User: What is the target, and where does the binder sit on it?

Advisor: The target is nodulation protein L from Methanosarcina barkeri, possibly just one domain of it. The site is an exposed strand edge and the neighbouring loops.

User: The target sequence is: MIHRALELTSKLNTSVLDEDEIRSLFSELIGSDVYDSFWVIPPFYTDFGRNIKVGKNVFINHACTFMDRGGVLTIEDDVKIGPKVNLITSNHPLNPSHRRAIMSTPIWVKRNVLIGAAATVFTRCNYRRKLCLGSCSCRYA

The starting design, a 93-residue minibinder, is: DDWYIVIFSENIYTPDTLKENIAFLKRQLEAQAKKKGGKKGNKPKREMLRFLFEMLISVMEAYLKALENGASPDTLEKLKKLIRILIYLINNQ

The predicted pose of the binder on its target:
Amino acid sequence: MIHRALELTSKLNTSVLDEDEIRSLFSELIGSDVYDSFWVIPPFYTDFGRNIKVGKNVFINHACTFMDRGGVLTIEDDVKIGPKVNLITSNHPLNPSHRRAIMSTPIWVKRNVLIGAAATVFTRCNYRRKLCLGSCSCRYA
Amino acid sequence: DDWYIVIFSENIYTPDTLKENIAFLKRQLEAQAKKKGGKKGNKPKREMLRFLFEMLISVMEAYLKALENGASPDTLEKLKKLIRILIYLINNQ
């Protein structure tokens, strides 16, 4: 929950850590082991953590924020993420007439994508062929 | 598919964002140069993409310098167009 994510990211962001300790804390934050080829530069921020999935050879530069409470946030192999990037999920129905359905709104960054500094990505706002935002297509009007 | 697709903010053209992206792109080119070879049939594609990234960095540096020198809006817009063309070429290799 938010207290767990706050405790883990606080330790990640304020401690003097070697590479193995950073990978270990980030693995604990996301609830699965990262690859040895994964790297992240603190500070890193999240509102949950356990919906984040990272592949091989993923690099996350400093001051990134992944808001994964609203849906699964998948970062495929070889993705490079620049500093100050925000990836923001939302958890709302894709079809507002479905009274019982609450749809997860994932972000899916496909392999070999480079996201430049200071980009903010929302689940519904980016229709790019190579940056496929989940299994549900984001469409321009 | 052994190459990057690049996504940039619409706010890429501020001095701070340009500096951060120039440094980030340079780091990725250095990391790519240290990789042991890819598939041998991809060497010309990798060389073209490296050239395009180097050109993109150079034009971003030129834009930053033009901002610092108070260049006209028309000059800045031409440099933005060139940056957009280079991003398109990188993403369509």
């Amino acid at each position: 929950m938010i207290h767990r994510a706050l405790e883990l990211t606080s330790k990640l962001n304020t401690s003097v850590l070697d590479e193995d300790e950073i990978r270990s804390l980030f693995s604990e934050l996301i609830g699965s082991d990262v690859y040895d080829s994964f790297w992240v530069i603190p500070p890193f921020y999240t509102d949950f953590g356990r919906n984040i999935k990272v592949g091989k050879n993923v690099f996350i530069n400093h001051a990134c924020t992944f808001m994964d409470r609203g849906g699964v946030l998948t970062i495929e192999d070889d993705v490079k993420i620049g500093p100050k990037v925000n990836l923001i999920t939302s958890n709302h129905p894709l079809n507002p007439s479905h009274r019982r359905a609450i749809m997860s709104t994932p972000i899916w960054v496909k392999r070999n994508v480079l996201i430049g500094a200071a980009a903010t990505v929302f689940t519904r706002c980016n229709y790019r062929r190579k940056l496929c935002l989940g299994s549900c297509s984001c469409r321009y009007a | 598919d052994d190459w990057y697709i690049v996504i940039f903010s619409e706010n890429i053209y501020t001095p701070d964002t340009l500096k951060e992206n120039i440094a980030f792109l340079k780091r990725q080119l250095e990391a790519q140069a240290k990789k042991k070879g890819g598939k041998k049939g991809n060497k010309p594609k990798r060389e073209m993409l490296r050239f395009l990234f180097e050109m993109l960095i150079s034009v971003m540096e030129a834009y930053l310098k033009a901002l610092e020198n108070g260049a006209s809006p028309d000059t800045l817009e031409k440099l933005k167009k060139l940056i957009r063309i280079l991003i398109y070429l990188i993403n369509n290799q």

How do they meet?

Advisor: Binder I5 and I7 form backbone hydrogen bonds along target N112 to G116. The binder's first helix lies alongside, reaching target F59, K80 to K84, L114, G116 and A117. All structures and outcomes here are model predictions, untested by experiment. Each round is compared with the template, the best design so far.

User: The first round is Q28F. Binder Q28, in the first helix, rests against target K80. What happens?

Advisor: Computed binding goes up sharply, and this becomes the template. F28 keeps K80 and adds target L114, while binder W3 gains a backbone hydrogen bond to target N112. The ring probably suits the nonpolar surface of leucine and the lysine's carbon chain better than an amide does.

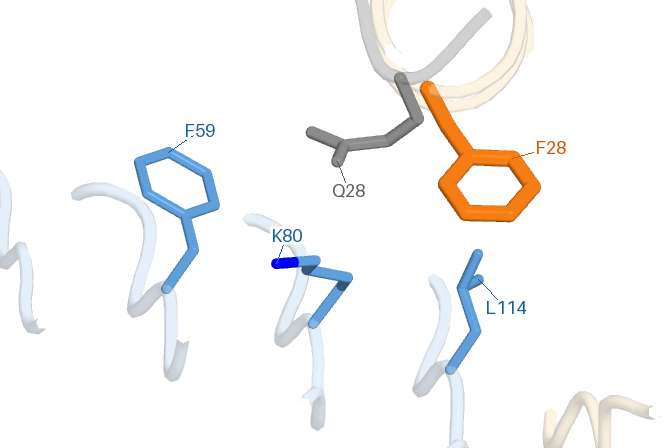
Q28F near target F59, K80 and L114, with the old side chain gray, the new one orange and target residues blue. Throughout, dashed lines are the polar contacts of just the one model drawn; the discussion ignores those that don't recur across predictions.

User: What about W3S? Binder W3, in the opening loop, has that backbone bond to target N112.

Advisor: Computed binding goes up, so S3 is carried forward. The bond survives, suggesting the bulky ring is unnecessary. Elsewhere, binder F24 gains target I115 and gives up target F59 to binder R27, while binder L25 loosens from target L114. No single change clearly explains the gain.

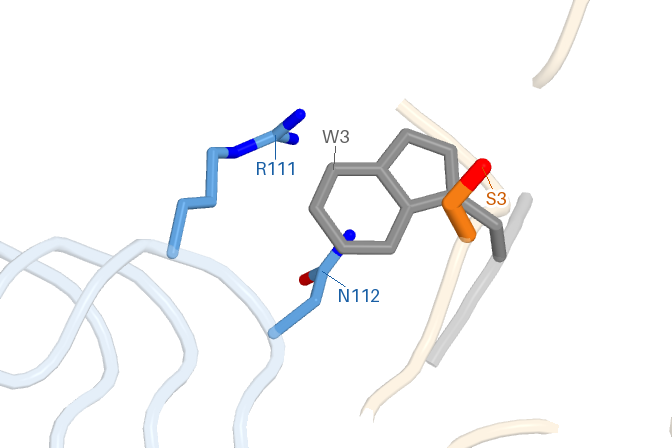
W3S beside target R111 and N112.

User: And I5V? Binder I5, in the strand, bonds through its backbone to target N112 and L114 and leans on R139.

Advisor: Computed binding is about the same, and the template stays. V5 keeps the bonds and touches target G134 and S135 instead of R139, while binder F53 loses target L114. The backbone pairing seems to matter more here than side-chain length.

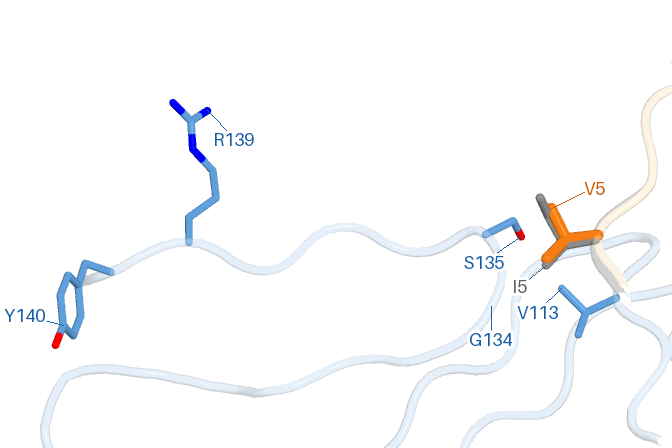
I5V among target V113, G134, S135, R139 and Y140.

User: How does E20W fare? Binder E20, in the first helix, contacts target P83 and K84 and forms a salt bridge with the lysine.

Advisor: It sends computed binding down, so E20 stays. W20 lies against target P83 and A117 but loses K84. Nonpolar contact apparently cannot make up for the missing charge pair.

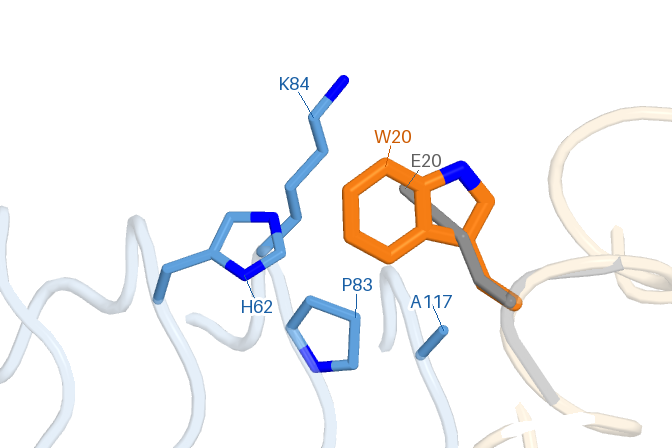
E20W with target H62, P83, K84 and A117.

User: What does K35A do? Binder K35, in a loop, only grazes target N57 and D78.

Advisor: Computed binding holds level, leaving the template as it is. A35 has no lasting target contact. The lysine probably contributes little, despite the acidic residue nearby.

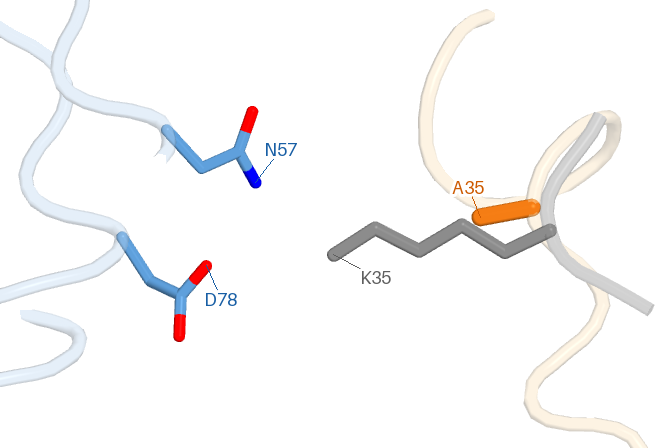
K35A near target N57 and D78.

User: Take I7E. Binder I7, in the strand, nestles against target V113, L131 and L133, with backbone bonds to L114 and G116.

Advisor: Computed binding goes down steeply, and the substitution is dropped. E7 keeps the backbone bonds but loses the side-chain packing. A carboxylate is costly to strip of water, and these hydrophobic neighbours likely offer nothing in return.

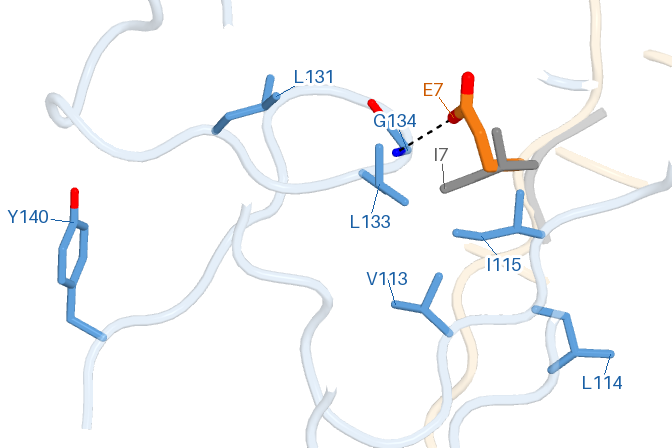
I7E amid target V113, L114, I115, L131 and L133.

User: What about F8N? Binder F8, in the loop just past the strand, lies on target G116.

Advisor: The result is a large drop in computed binding, so F8 remains. The model cannot place the variant reliably, leaving its contacts unknown. Glycine exposes a flat patch of backbone, which a broad ring may cover better than a small polar group.

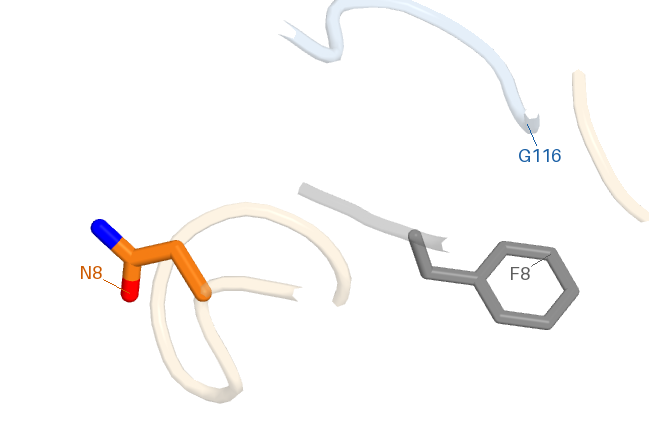
F8N at target G116, with the variant overlaid on the template's pose.

User: Suppose S9N and L25Q come together. Binder S9, in a loop, touches target A119, and binder L25, in the first helix, brushes target L114.

Advisor: Computed binding goes far down, and neither is kept. No dependable pose emerges. Asparagine might crowd the target loop, or glutamine might disturb the helix's packing, but the effects cannot be separated.

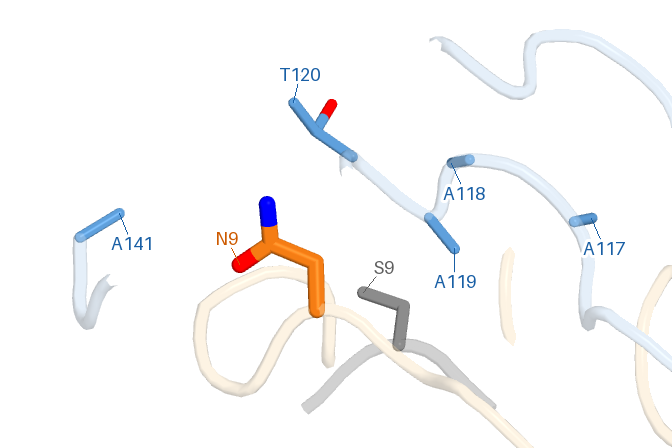
S9N beside target A117, A118, A119 and T120.

User: And L25F with N91H? Binder L25 has that light touch on target L114, and binder N91, in the third helix, has no regular target contact.

Advisor: Down goes computed binding, by a wide margin, and the template stands. F25 packs against target L114 and H91 stays unengaged, but the pose shifts. Binder S3 and I5 lose their bonds to target N112, and binder F8 leaves target G116. The larger ring may displace the binder, though neither substitution is tested alone.

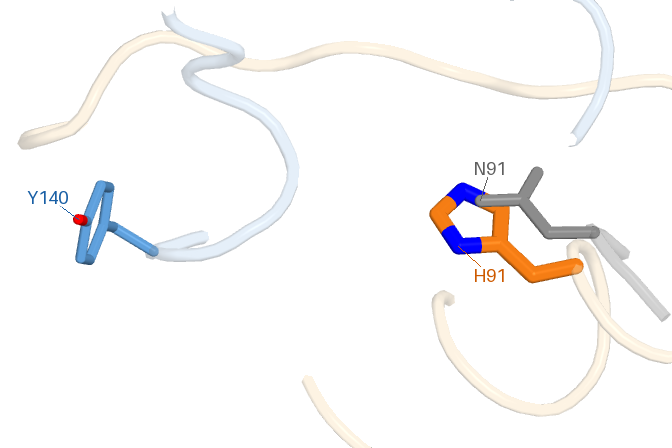
N91H near target Y140.

User: What happens with F28Q? Binder F28 currently sits against target L114.

Advisor: Restoring glutamine takes computed binding down heavily, so F28 stays. The variant has no trustworthy pose. This mirrors the first round and supports the idea that L114 favors a hydrophobic partner here.

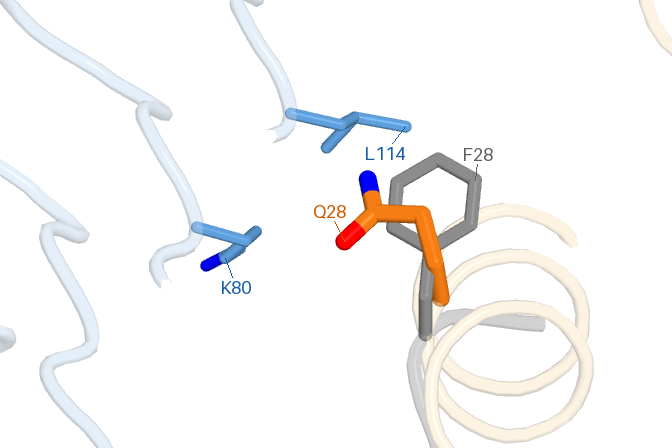
F28Q with target K80 and L114.

User: Consider F24Y. Binder F24, in the first helix, contacts target K80, I81, G82, L114, I115 and G116.

Advisor: Computed binding goes down a long way, and tyrosine is not adopted. The model finds no convincing placement. Since only a hydroxyl is added, the ring probably occupies a snug spot with no room or hydrogen-bond partner for it.

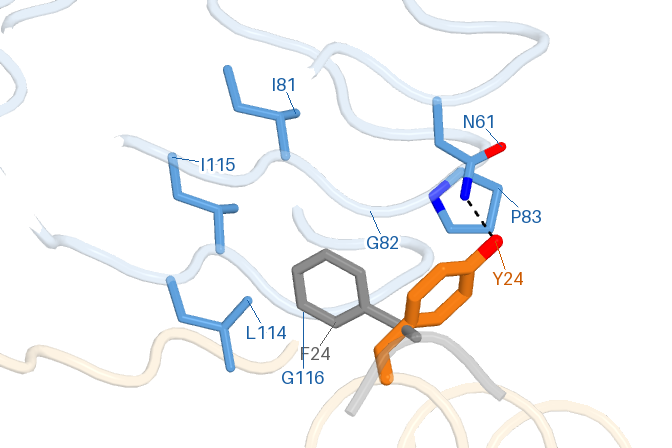
F24Y surrounded by target I81, G82, P83, L114, I115 and G116.

User: How about V6L with N21V? Binder V6, in the strand, touches target L114. Binder N21, in the first helix, meets target G116 and A117 and hydrogen-bonds to the A117 backbone.

Advisor: The pair brings computed binding down severely and is discarded. The pose is uncertain. Valine cannot make asparagine's side-chain hydrogen bond, and leucine may fit the strand less well, so either or both could be responsible.

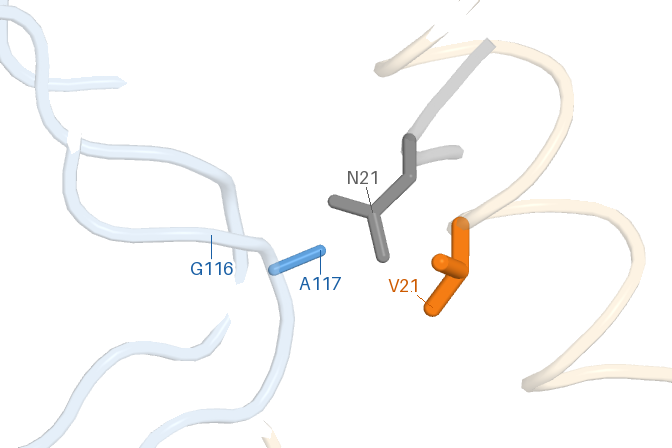
N21V next to target G116 and A117.

User: What of F8L, where binder F8 covers target G116?

Advisor: Computed binding suffers a large fall, and the template keeps F8. No reliable pose is found. Both leucine and asparagine fare poorly, which suggests that the ring's size and flatness matter beyond hydrophobicity.

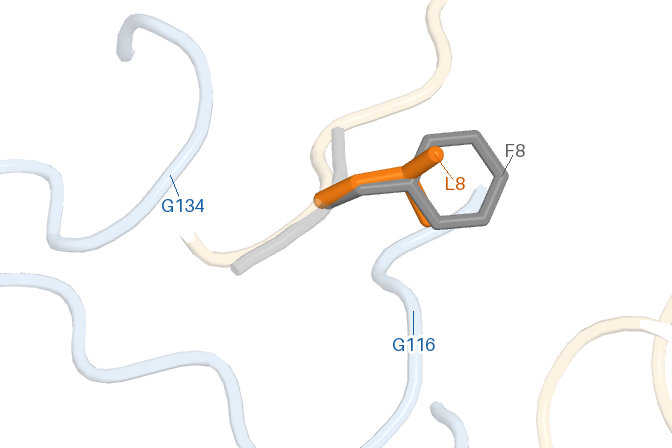
F8L near target G116 and G134.

User: Now I5T with E20D. Binder I5 pairs with target N112 and L114 and touches R139, while binder E20 contacts target P83 and has its salt bridge to K84.

Advisor: Computed binding goes up, and both enter the template. T5 keeps the backbone bonds without the R139 contact. D20 keeps P83 and the salt bridge and adds target A117, while binder F28 regains target K80. Threonine suits strands, and the shorter acid may sit more snugly, but neither can be credited alone.

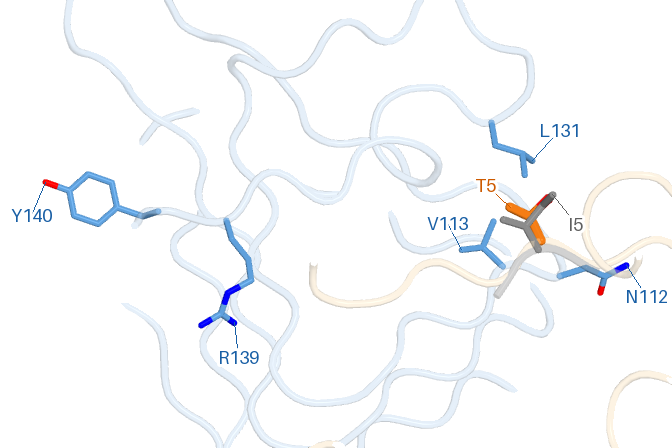
I5T among target N112, V113, L131, R139 and Y140.

User: What does L67I do? Binder L67, in the second helix, has no steady contact with the target.

Advisor: Computed binding is essentially unchanged, so L67 stays. I67 is also off the interface, where so similar a side chain would be expected to matter little. Binder T17 picks up target A117 without evident benefit.

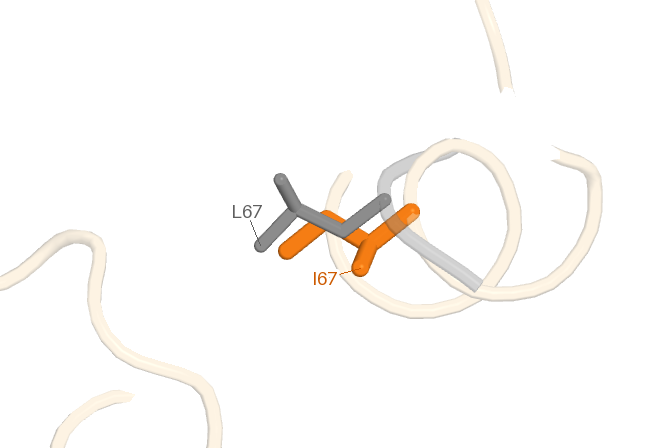
L67I, with no target residue close enough to draw.

User: And Y4F? Binder Y4, in the opening loop, rests on target N112 and L114.

Advisor: There is no real change in computed binding, or in the template. F4 keeps the same partners, and binder T17 again meets target A117. The ring seems to supply the contact, with the hydroxyl dispensable.

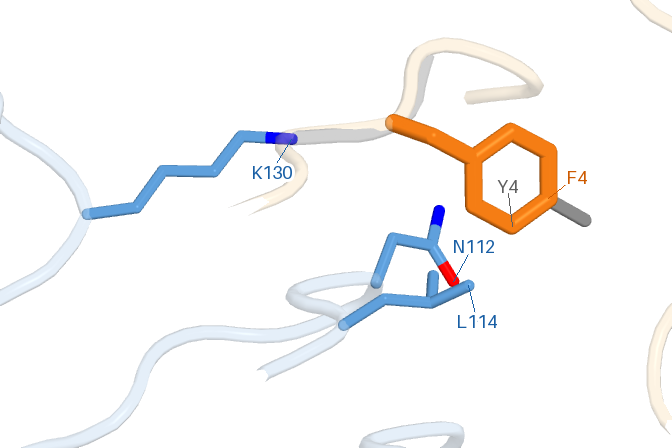
Y4F beside target N112, L114 and K130.

User: What if Y4F comes with A31E? Binder Y4 touches target N112 and L114, while binder A31, in the first helix, makes no lasting target contact.

Advisor: Computed binding stays about where it is, and neither is retained. F4 and T17 behave as before, and E31 only skims target K80. Opposite charges probably add little when they meet so loosely.

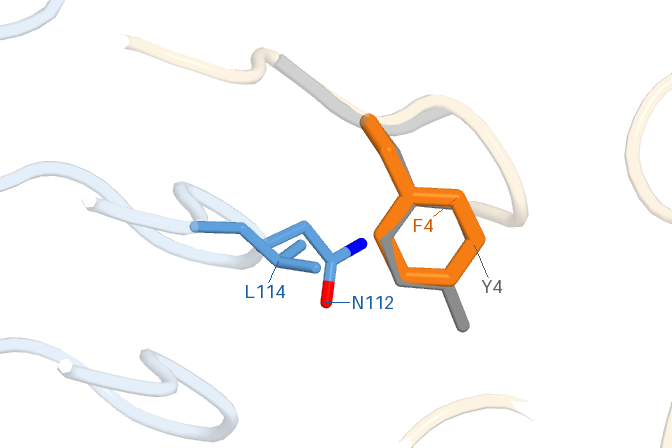
Y4F against target N112 and L114.

User: How does F8L fare with N11T? Binder F8 lies on target G116, and binder N11, in a loop, has no regular target partner.

Advisor: Computed binding goes down markedly, leaving the template intact. L8 scarcely reaches G116, T11 grazes target A118, and binder I7 adds target I115. Because F8L alone also causes a large drop, losing the ring is the likely cause.

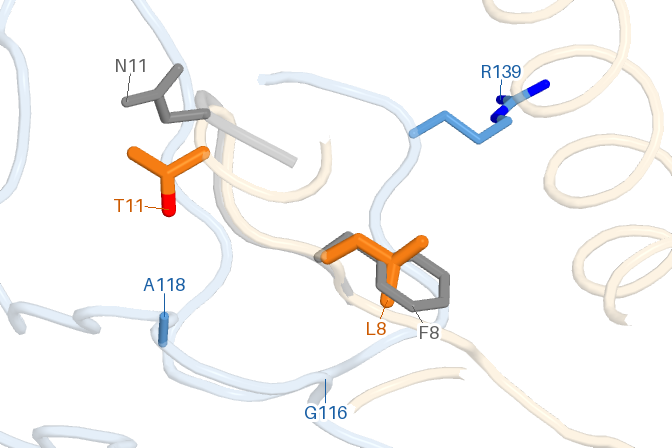
F8L and N11T near target G116, A118 and R139.

User: And Y4F with K80Q? Binder Y4 contacts target N112 and L114, and the binder's own K80, in its third helix, has no steady target contact.

Advisor: Computed binding is much the same, so neither is carried forward. F4 keeps its contacts and binder Q80 stays off the interface, which likely explains the indifference.

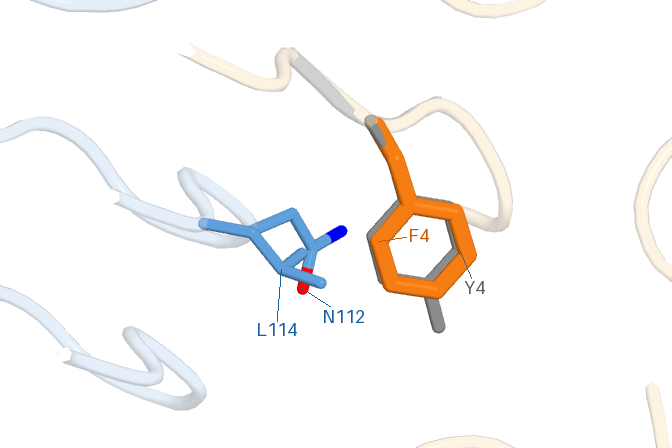
Y4F with target N112 and L114.

User: Which design is best overall?

Advisor: The one carrying W3S, I5T, E20D and Q28F, whose computed binding is far above the start's and whose interface is confidently predicted. Its sequence is: DDSYTVIFSENIYTPDTLKDNIAFLKRFLEAQAKKKGGKKGNKPKREMLRFLFEMLISVMEAYLKALENGASPDTLEKLKKLIRILIYLINNQ

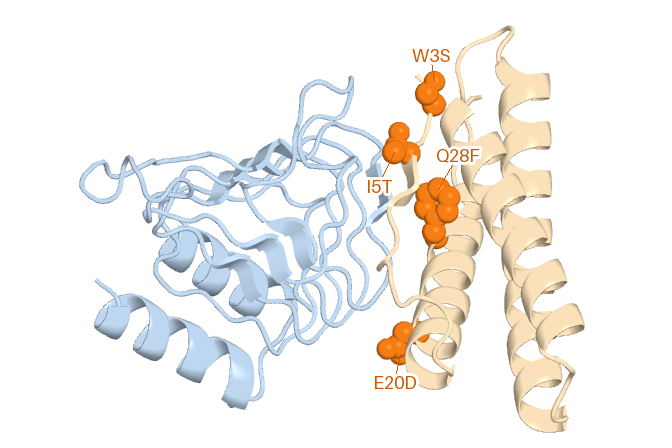
The final complex, with the target pale blue, the binder pale orange and side chains that differ from the start as orange spheres.

User: What does this target want from a binder?

Advisor: The predictions favor a strand that pairs through binder positions 5 and 7 with target N112, L114 and G116. Position 5 accepts isoleucine, valine or, alongside D20, threonine, while position 7 favors a hydrophobic side chain against target V113. Serine suffices at binder position 3, and either tyrosine or phenylalanine serves at 4.

They also favor phenylalanine at binder position 8 over target G116, at 24 between the target's K80 to G82 loop and its strand, and at 28 against target K80 and L114. Binder position 20 does best with an acid facing target K84. Binder V6, S9, N21 and L25 are prudent to keep, though they are changed only in paired substitutions.

The predictions argue against glutamate at binder position 7, leucine or asparagine at 8, tryptophan at 20, tyrosine at 24 and glutamine at 28. The substitutions tried at the fringe or off the interface, at binder positions 31, 35, 67 and 80, bring no computed gain.